Mutating a nanobody against ribosomal protein uS10

The site on small ribosomal subunit protein uS10 posed a mixed chemical problem. A strand offered backbone groups for hydrogen bonding, while the neighbouring helix and loop placed hydrophobic side chains among charged and polar ones. A nanobody had to cover the greasy surface without leaving buried polar groups unpaired.

All structures and binding outcomes here were computer predictions, judged by a model's rating of the interface, and none was measured.

Target sequence: MAFKDTGKAPVEAEVAIHRIRITLTSRNVKSLEKVCADLIRGAKEKSLKVKGPVRMPTKTLRITTRKTPCGEGSKTWDRFQMRIHKRLIDLHSPSEIVKQITSISIEPGVEVEVTIADA

Starting nanobody: EVQLVESGGGVVQPGGSLRLSCAASGFTNPINAMYWYRQAAGIERELIASIYRNGRTAYVDSVKGRFTISRDNSENTMYLQMNSLRAEDTGLYYCTANSWEERPGTFRLLHYWGQGTLVTVSS

Here is the predicted structure of the unmutated complex.
């Protein structure tokens, strides 16, 4: 036999466990919570240890948009507040399992980034 | 390169029906989900319907029961059947889709947009 078995080709047995951070941001808190819940449920179905979702401080952008027009007109000021919500979910998992968990539908209003940190 | 091409927009009377299509091409990774957005004049774009990779659909309340999103897996094409159209449904309808892009040490969900197809509901 020409095959060399270095530890029974145990690639799966030697799959590295990484610290995985899923960062989610959205202006829509309902969408954000739904996506977070779906991700956590998927991770628990895979028997992974899950930390989070950790609520990060909400950014509030206050924008006063009104320039005094030349001449006449309404002088009403529009004040817009924009809240940007952020959540973190931390896992210890092979990256392949994270790909399975994130194979859910995530609406465009939710920005998602998965970071694989050195363990 | 990724392209999303919408078609099927037009002028229709109130109570009428239209079927929009979105043909997706150029994706090297599986499409995670596809969506329809619409934009009326002077208003922000709004998400109106979603279809997920697993076939699950979701709708905004204002279109539930009137609009149906569907997908033809063999042609990578998404559809929006719009029934009982109202004047408030007038706007530019955008197809969007997303897929995961892998980078060193991260994955990011990338969103792609079509150019839009105009729907006008008037007499």
């Amino acid at each position: 036999m020409a095959f060399k078995d270095t530890g029974k080709a145990p690639v799966e047995a030697e799959v590295a466990i990484h610290r995985i951070r899923i960062t989610l941001t959205s202006r829509n808190v309902k969408s954000l919570e739904k996506v977070c819940a779906d991700l956590i449920r998927g991770a628990k179905e895979k028997s992974l240890k899950v930390k989070g979702p950790v609520r990060m401080p909400t950014k509030t952008l206050r924008i006063t948009t009104r320039k005094t027009p030349c001449g006449e007109g309404s002088k009403t000021w529009d004040r817009f507040q924009m809240r940007i919500h952020k959540r973190l979910i931390d896992l210890h998992s092979p990256s392949e399992i994270v790909k399975q968990i994130t194979s859910i539908s995530i609406e465009p209003g939710v920005e998602v980034e998965v970071t694989i940190a050195d363990a | 390169e990724v392209q999303l091409v919408e078609s099927g927009g037009g002028v229709v009377q109130p109570g009428g029906s239209l079927r929009l299509s979105c043909a997706a091409s150029g994706f090297t990774n599986p499409i995670n989900a596809m969506y329809w957005y619409r934009q009326a004049a002077g208003i922000e774009r709004e998400l109106i319907a979603s279809i997920y990779r697993n076939g699950r659909t979701a709708y905004v309340d204002s279109v539930k029961g009137r609009f149906t999103i569907s997908r033809d897996n063999s042609e990578n094409t998404m559809y929006l059947q719009m029934n009982s159209l109202r004047a408030e449904d007038t706007g530019l309808y955008y197809c969007t889709a997303n897929s995961w892009e892998e980078r060193p040490g991260t994955f990011r969900l990338l969103h792609y947009w079509g150019q839009g197809t105009l729907v006008t509901v008037s007499s």

Residues were numbered sequentially along each chain, without an antibody numbering scheme. In the starting model, the nanobody's third binding loop, CDR3, paired with the backbone of target Val112, Val114 and Ile116. Each round mutated the parent sequence, meaning the best design up to that point.

Round 1 introduced p.Phe107Leu in CDR3, where phenylalanine lay against target Lys99, Val114 and Ile116. Predicted binding was about the same, and the parent sequence stayed. Leucine kept only the packing and backbone bond with Val114, suggesting that an aromatic ring was dispensable.

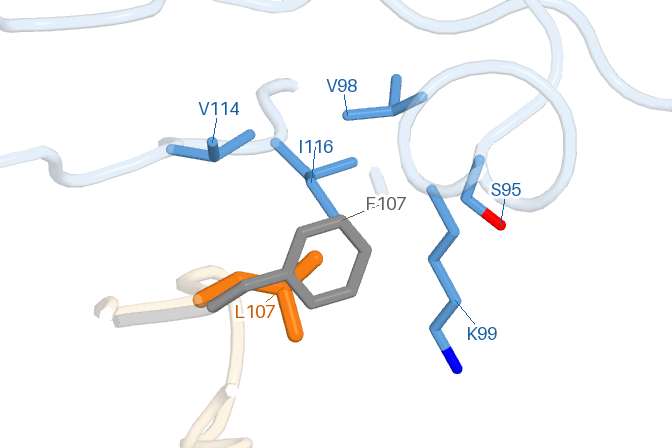
The p.Phe107Leu site, with the old side chain gray, the new one orange, and target residues including Lys99, Val114 and Ile116 blue. The close-ups each come from a single predicted structure, whose polar contacts are dashed; the description keeps to bonds found in a majority of the models.

Round 2 made p.Asn32Ser in CDR1, whose asparagine grazed target Thr102, Ser103 and Ile106. The score hardly moved, and the mutation was dropped. Serine made no lasting contact, so the asparagine had probably contributed little.

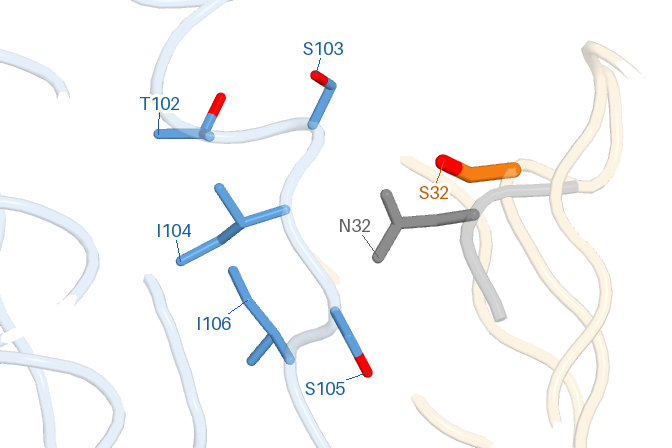
The p.Asn32Ser site beside target Thr102, Ser103 and Ile106.

In round 3, p.Gly105Val replaced a CDR3 glycine bonded to the backbone of target Ile116. The variant was expected to bind about as well and was set aside. Valine preserved that bond and reached target Ala119, apparently to little benefit.

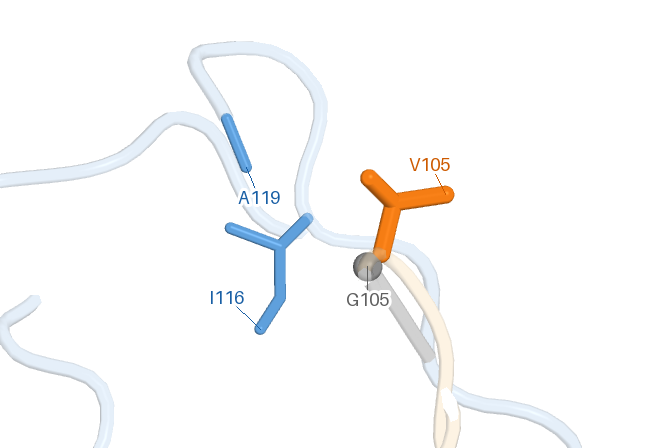
The p.Gly105Val site with target Ile116 and Ala119.

Round 4 combined p.Thr96Val + p.Glu102Asp in CDR3. The threonine brushed target Pro108, and the glutamate formed a salt bridge with target Lys99. The pair scored about level with the parent sequence, which was retained. Valine still brushed Pro108, the shorter aspartate lost the bridge, and binder His111 gained contact with target Glu107. Either the bridge mattered little or the changes offset each other.

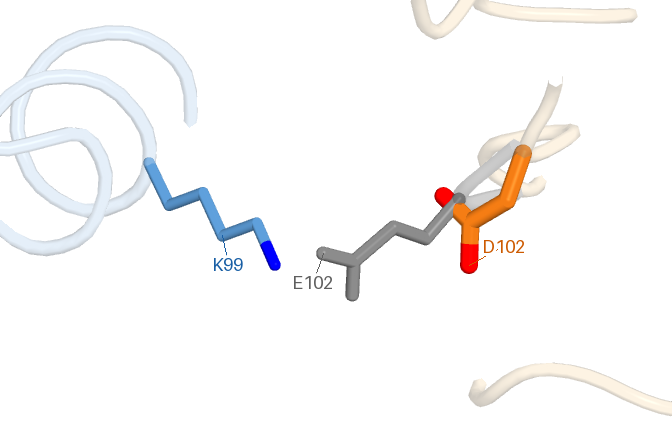
The p.Glu102Asp site with target Lys99.

Round 5 tried p.Phe107Met, again replacing the ring that touched target Lys99, Val114 and Ile116. This design was expected to be a stronger binder and became the parent sequence. Methionine rested against Lys99 and kept the backbone bond to Val114, while binder Tyr35 gained a hydrogen bond to target Ser105. A long, flexible, nonpolar chain may have fitted between helix and strand better than a rigid ring or branched leucine.

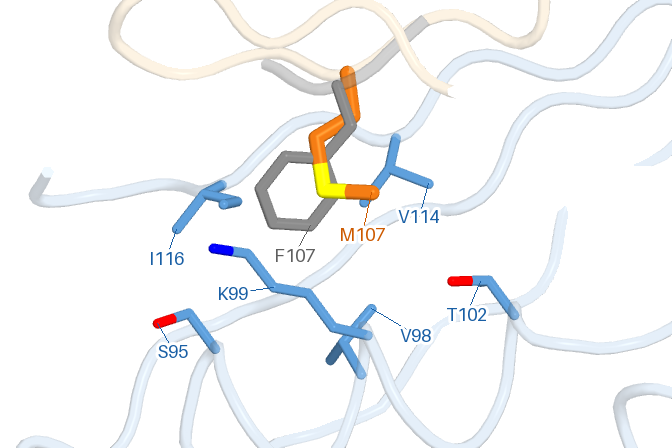
The p.Phe107Met site among target Val98, Lys99, Val114 and Ile116.

Round 6 paired p.Trp100Tyr + p.Met107Tyr in CDR3. The tryptophan touched target Thr102, Val112 and Val114 and bonded to the Thr102 backbone, while the methionine leaned on target Lys99. By the score, the pair was inferior. Binder Tyr100 kept Thr102 but lost both valines, and binder Tyr107 contacted Lys99, Val114 and Ile116 and hydrogen-bonded to Thr102. Reduced hydrophobic cover at position 100 may have hurt, though the two effects could not be separated.

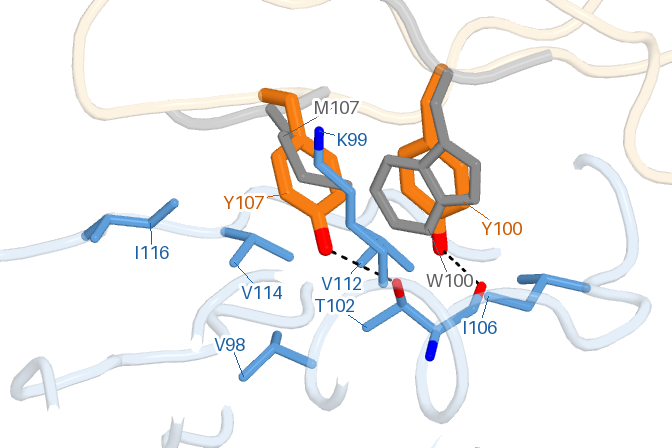
The p.Trp100Tyr + p.Met107Tyr sites with target Lys99, Thr102, Val112 and Val114.

In round 7, p.Thr106Ser removed a methyl group from a CDR3 residue that skimmed target Glu113, Val114 and Thr115. A weaker binder was predicted. Serine skimmed the same residues, but binder Asn32 and Tyr35 lost hydrogen bonds to target Ile104 and Ser105, respectively. Threonine's branching favors extended backbones and may have steadied the loop.

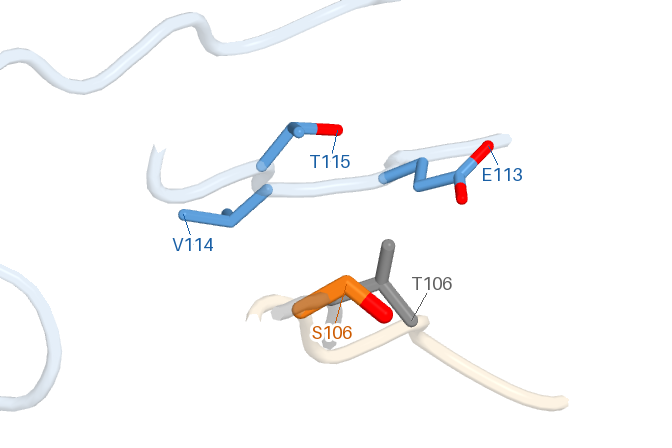
The p.Thr106Ser site along target Glu113, Val114 and Thr115.

Round 8 tested p.Arg108Gly, at a CDR3 arginine lying against target Glu113. The result was far inferior by the score, and the model could not place the nanobody reliably. Glycine plausibly loosened the paired strand while removing a positive charge near the glutamate.

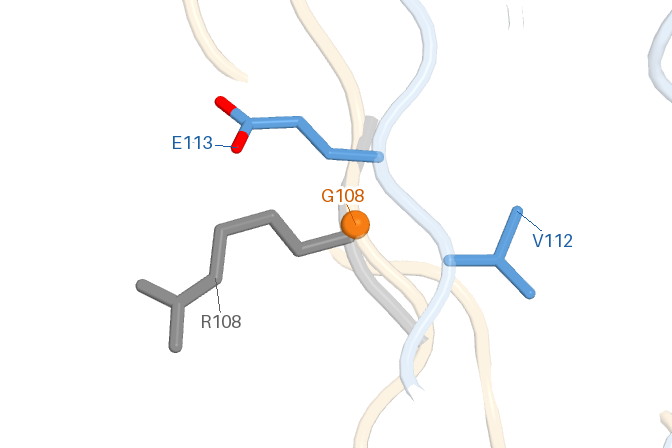
The p.Arg108Gly site with target Val112 and Glu113.

Round 9 brought p.Met107Asn to the side chain resting on target Lys99. This variant was expected to be a much weaker binder. No trustworthy arrangement of the complex emerged, but a short polar amide probably suited this largely nonpolar spot poorly.

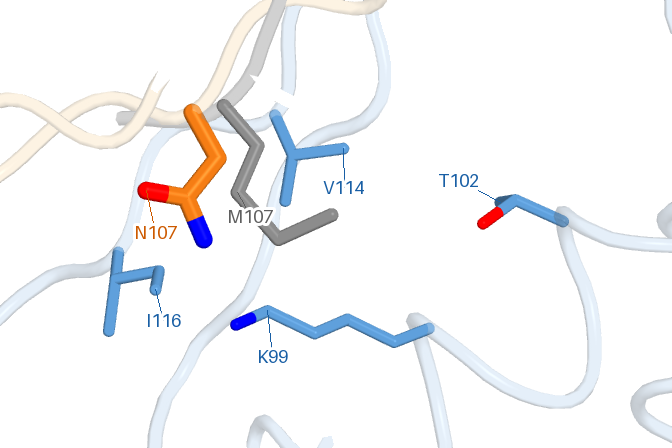
The p.Met107Asn site with target Lys99, Thr102, Val114 and Ile116.

In round 10, p.His111Phe changed a CDR3 histidine that touched target Pro108 and bonded to the backbone of target Val110. It was superior by the score and was carried forward. Phenylalanine lay against target Glu107 and Pro108. Elsewhere, binder Asn32 and Met107 gained packing, while binder Asn32, Tyr35 and Asn98 lost hydrogen bonds. A nonpolar ring against proline may have outweighed those losses.

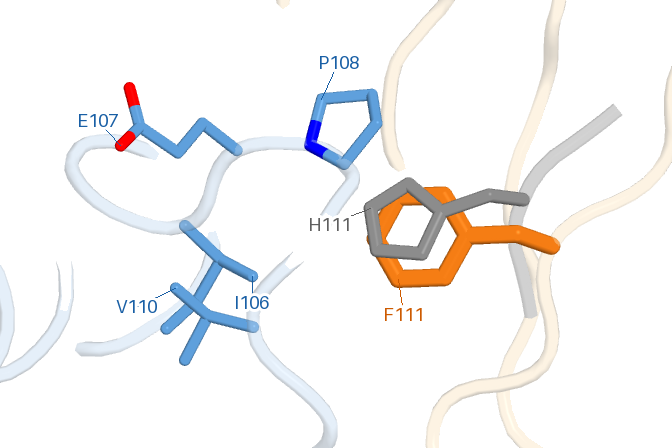
The p.His111Phe site with target Glu107, Pro108 and Val110.

Round 11 made p.Met107Tyr alone, where methionine now touched target Lys99 and Val114. Predicted binding weakened. Tyrosine reached Lys99 and target Ile116 and kept the backbone bond, but no longer packed against Val114. Its stiff, polar-tipped ring was probably a poorer fit.

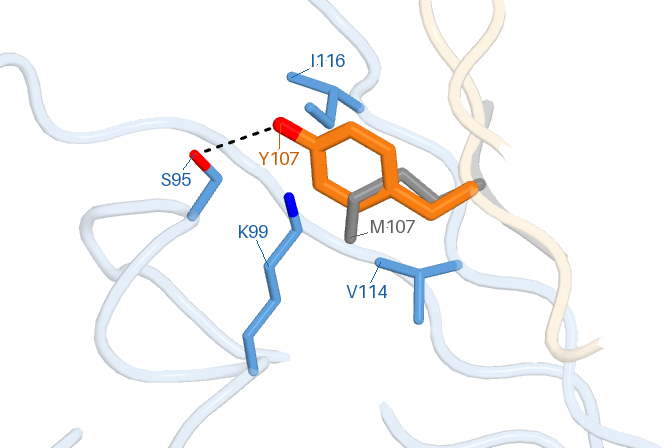
The p.Met107Tyr site with target Lys99, Val114 and Ile116.

Round 12 joined p.Asn32Thr + p.Arg56Tyr. The asparagine contacted target Ser103, and the CDR2 arginine only just reached target Ile104. The combination was inferior by the score. Threonine kept the Ser103 contact, tyrosine found no steady partner, and binder Tyr35 lost touch with target Glu107. These small changes did not clearly explain the decline.

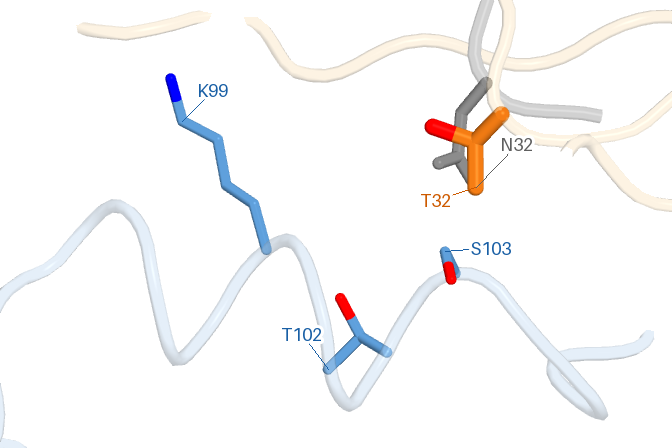
The p.Asn32Thr site with target Lys99, Thr102 and Ser103.

In round 13, p.Gly105Tyr altered the glycine paired with target Ile116. Expected binding was essentially unchanged, and the parent sequence stood. Tyrosine made only the same backbone bond, suggesting, as valine had, that the main chain did the work here.

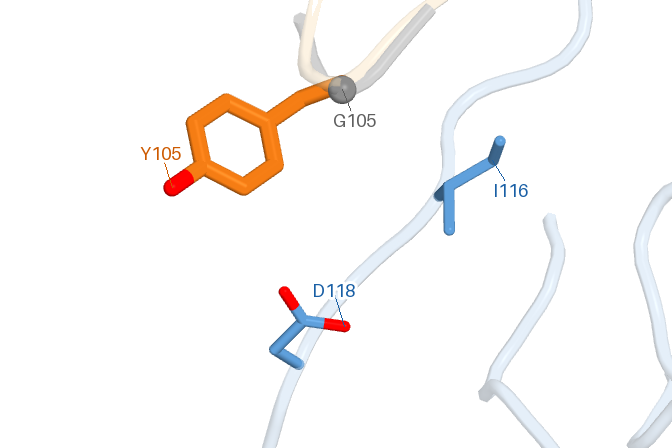
The p.Gly105Tyr site with target Ile116 and Asp118.

Round 14 combined p.Asn32Tyr + p.Leu109Ala. The asparagine touched target Ser103, while the CDR3 leucine contacted target Ile106 and Val112 and bonded to the latter's backbone. The design was expected to be a far stronger binder and became the parent sequence.

The new tyrosine lay along the target helix at Glu96, Lys99 and Gln100 and hydrogen-bonded to Glu96, whereas alanine kept only the backbone bond. Binder Arg53 gained a salt bridge to Glu96, binder Met107 reached target Ser95, and binder Tyr35 traded its target loop contacts for a bond to the Ser103 backbone. The larger ring and smaller alanine may together have let the nanobody settle toward the helix, but neither was tested alone.

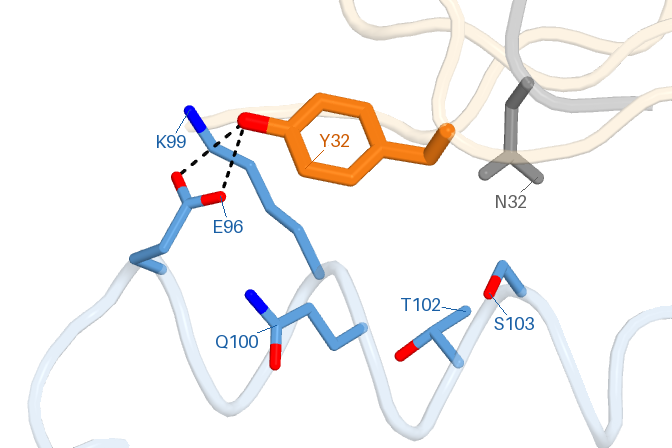
The p.Asn32Tyr site with target Glu96, Lys99, Gln100 and Ser103.

Round 15 applied p.Phe111Ser to the ring now covering target Ile106 and Pro108. The score marked it as far inferior. Serine bonded to the Pro108 backbone but lost the packing, and binder Tyr32 let go of target Glu96 and Lys99. New polar contacts apparently could not replace hydrophobic cover on this loop.

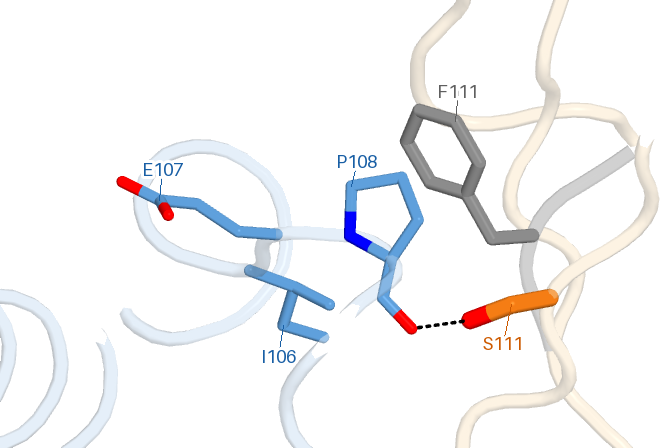
The p.Phe111Ser site with target Ile106, Glu107 and Pro108.

Round 16 tested p.Tyr52Met + p.Met107Thr. The CDR2 tyrosine touched target Ser103 and Ile104, and the methionine spanned target Ser95, Val98, Lys99 and Val114. Much weaker binding was predicted. Binder Met52 kept the tyrosine's partners, but threonine held only Val114, and binder Arg53 lost its salt bridge. Threonine was perhaps too short to reach the helix, although either mutation could have contributed.

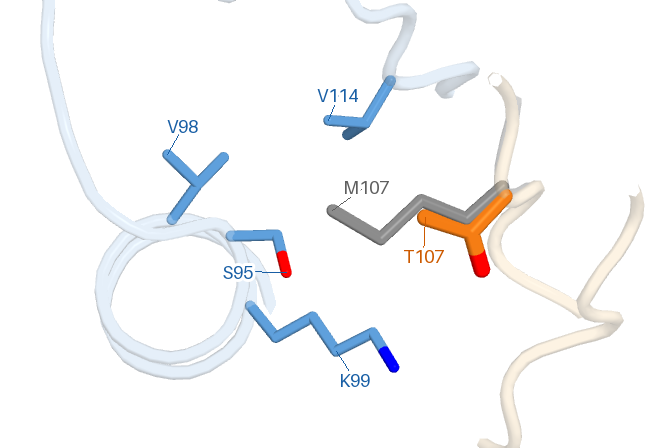
The p.Met107Thr site with target Ser95, Val98, Lys99 and Val114.

In round 17, p.Met107Phe restored the starting residue in place of that same methionine. The reversion was expected to be a weaker binder. Phenylalanine gained target Ile116 but lost target Val98, consistent with methionine adapting better to the space.

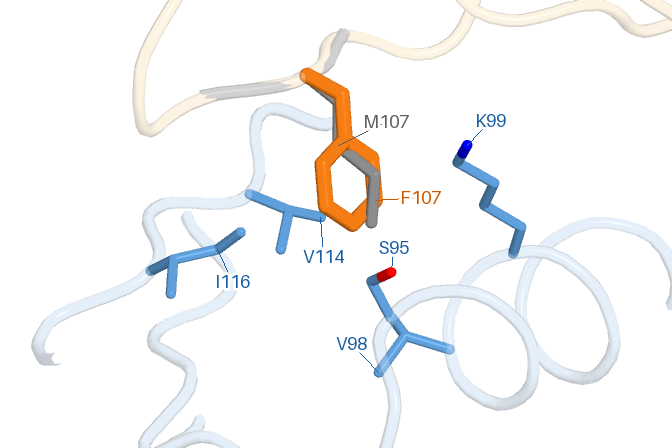
The p.Met107Phe site with target Val98, Lys99, Val114 and Ile116.

Round 18 made p.Tyr35Asn in CDR1, where tyrosine bonded to the backbone of target Ser103. It was far inferior by the score. Asparagine made no stable contact and the nanobody shifted, separating binder Tyr52 from Ser103 and binder Arg53 from target Glu96. Tyrosine's reach and bulk probably helped set the binding angle.

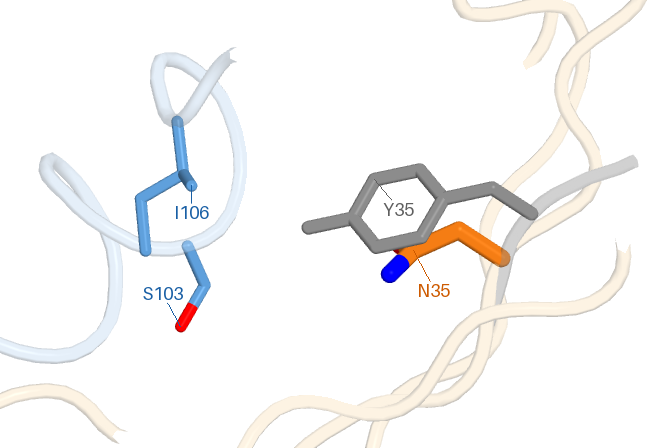
The p.Tyr35Asn site with target Ser103 and Ile106.

The best design came from round 14 and carried p.Asn32Tyr + p.Phe107Met + p.Leu109Ala + p.His111Phe. Its interface was modelled with confidence, and it was expected to be a far stronger binder than the starting nanobody.

Final nanobody: EVQLVESGGGVVQPGGSLRLSCAASGFTNPIYAMYWYRQAAGIERELIASIYRNGRTAYVDSVKGRFTISRDNSENTMYLQMNSLRAEDTGLYYCTANSWEERPGTMRALFYWGQGTLVTVSS

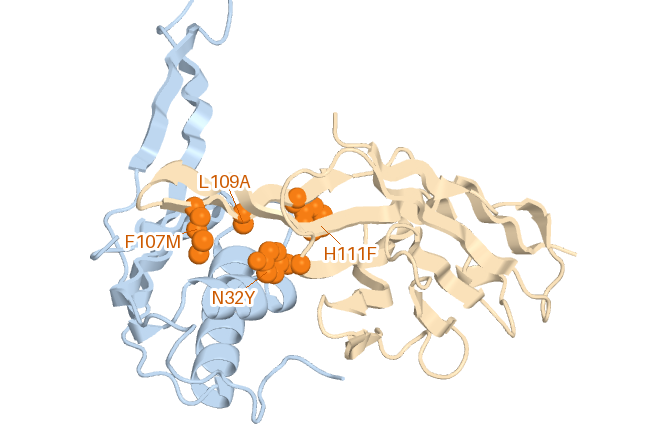
The final complex, with the target pale blue, the binder pale orange, and side chains that differ from the start as orange spheres.

Overall, the predictions favored a binder that paired with the target strand through the backbone at positions 105, 107 and 109 while covering the helix and loop. On the binder, they favored flexible, nonpolar methionine at 107, a hydrophobic ring at 111, tyrosine at 35, and tyrosine at 32 together with alanine at 109. Binder Trp100 spanned helix and strand, and binder Arg53 met target Glu96, though neither was mutated alone. The changes to avoid were polar or aromatic residues at 107, small polar residues at 35 and 111, and trimming binder Thr106 or Arg108, which mattered more than their modest contacts suggested.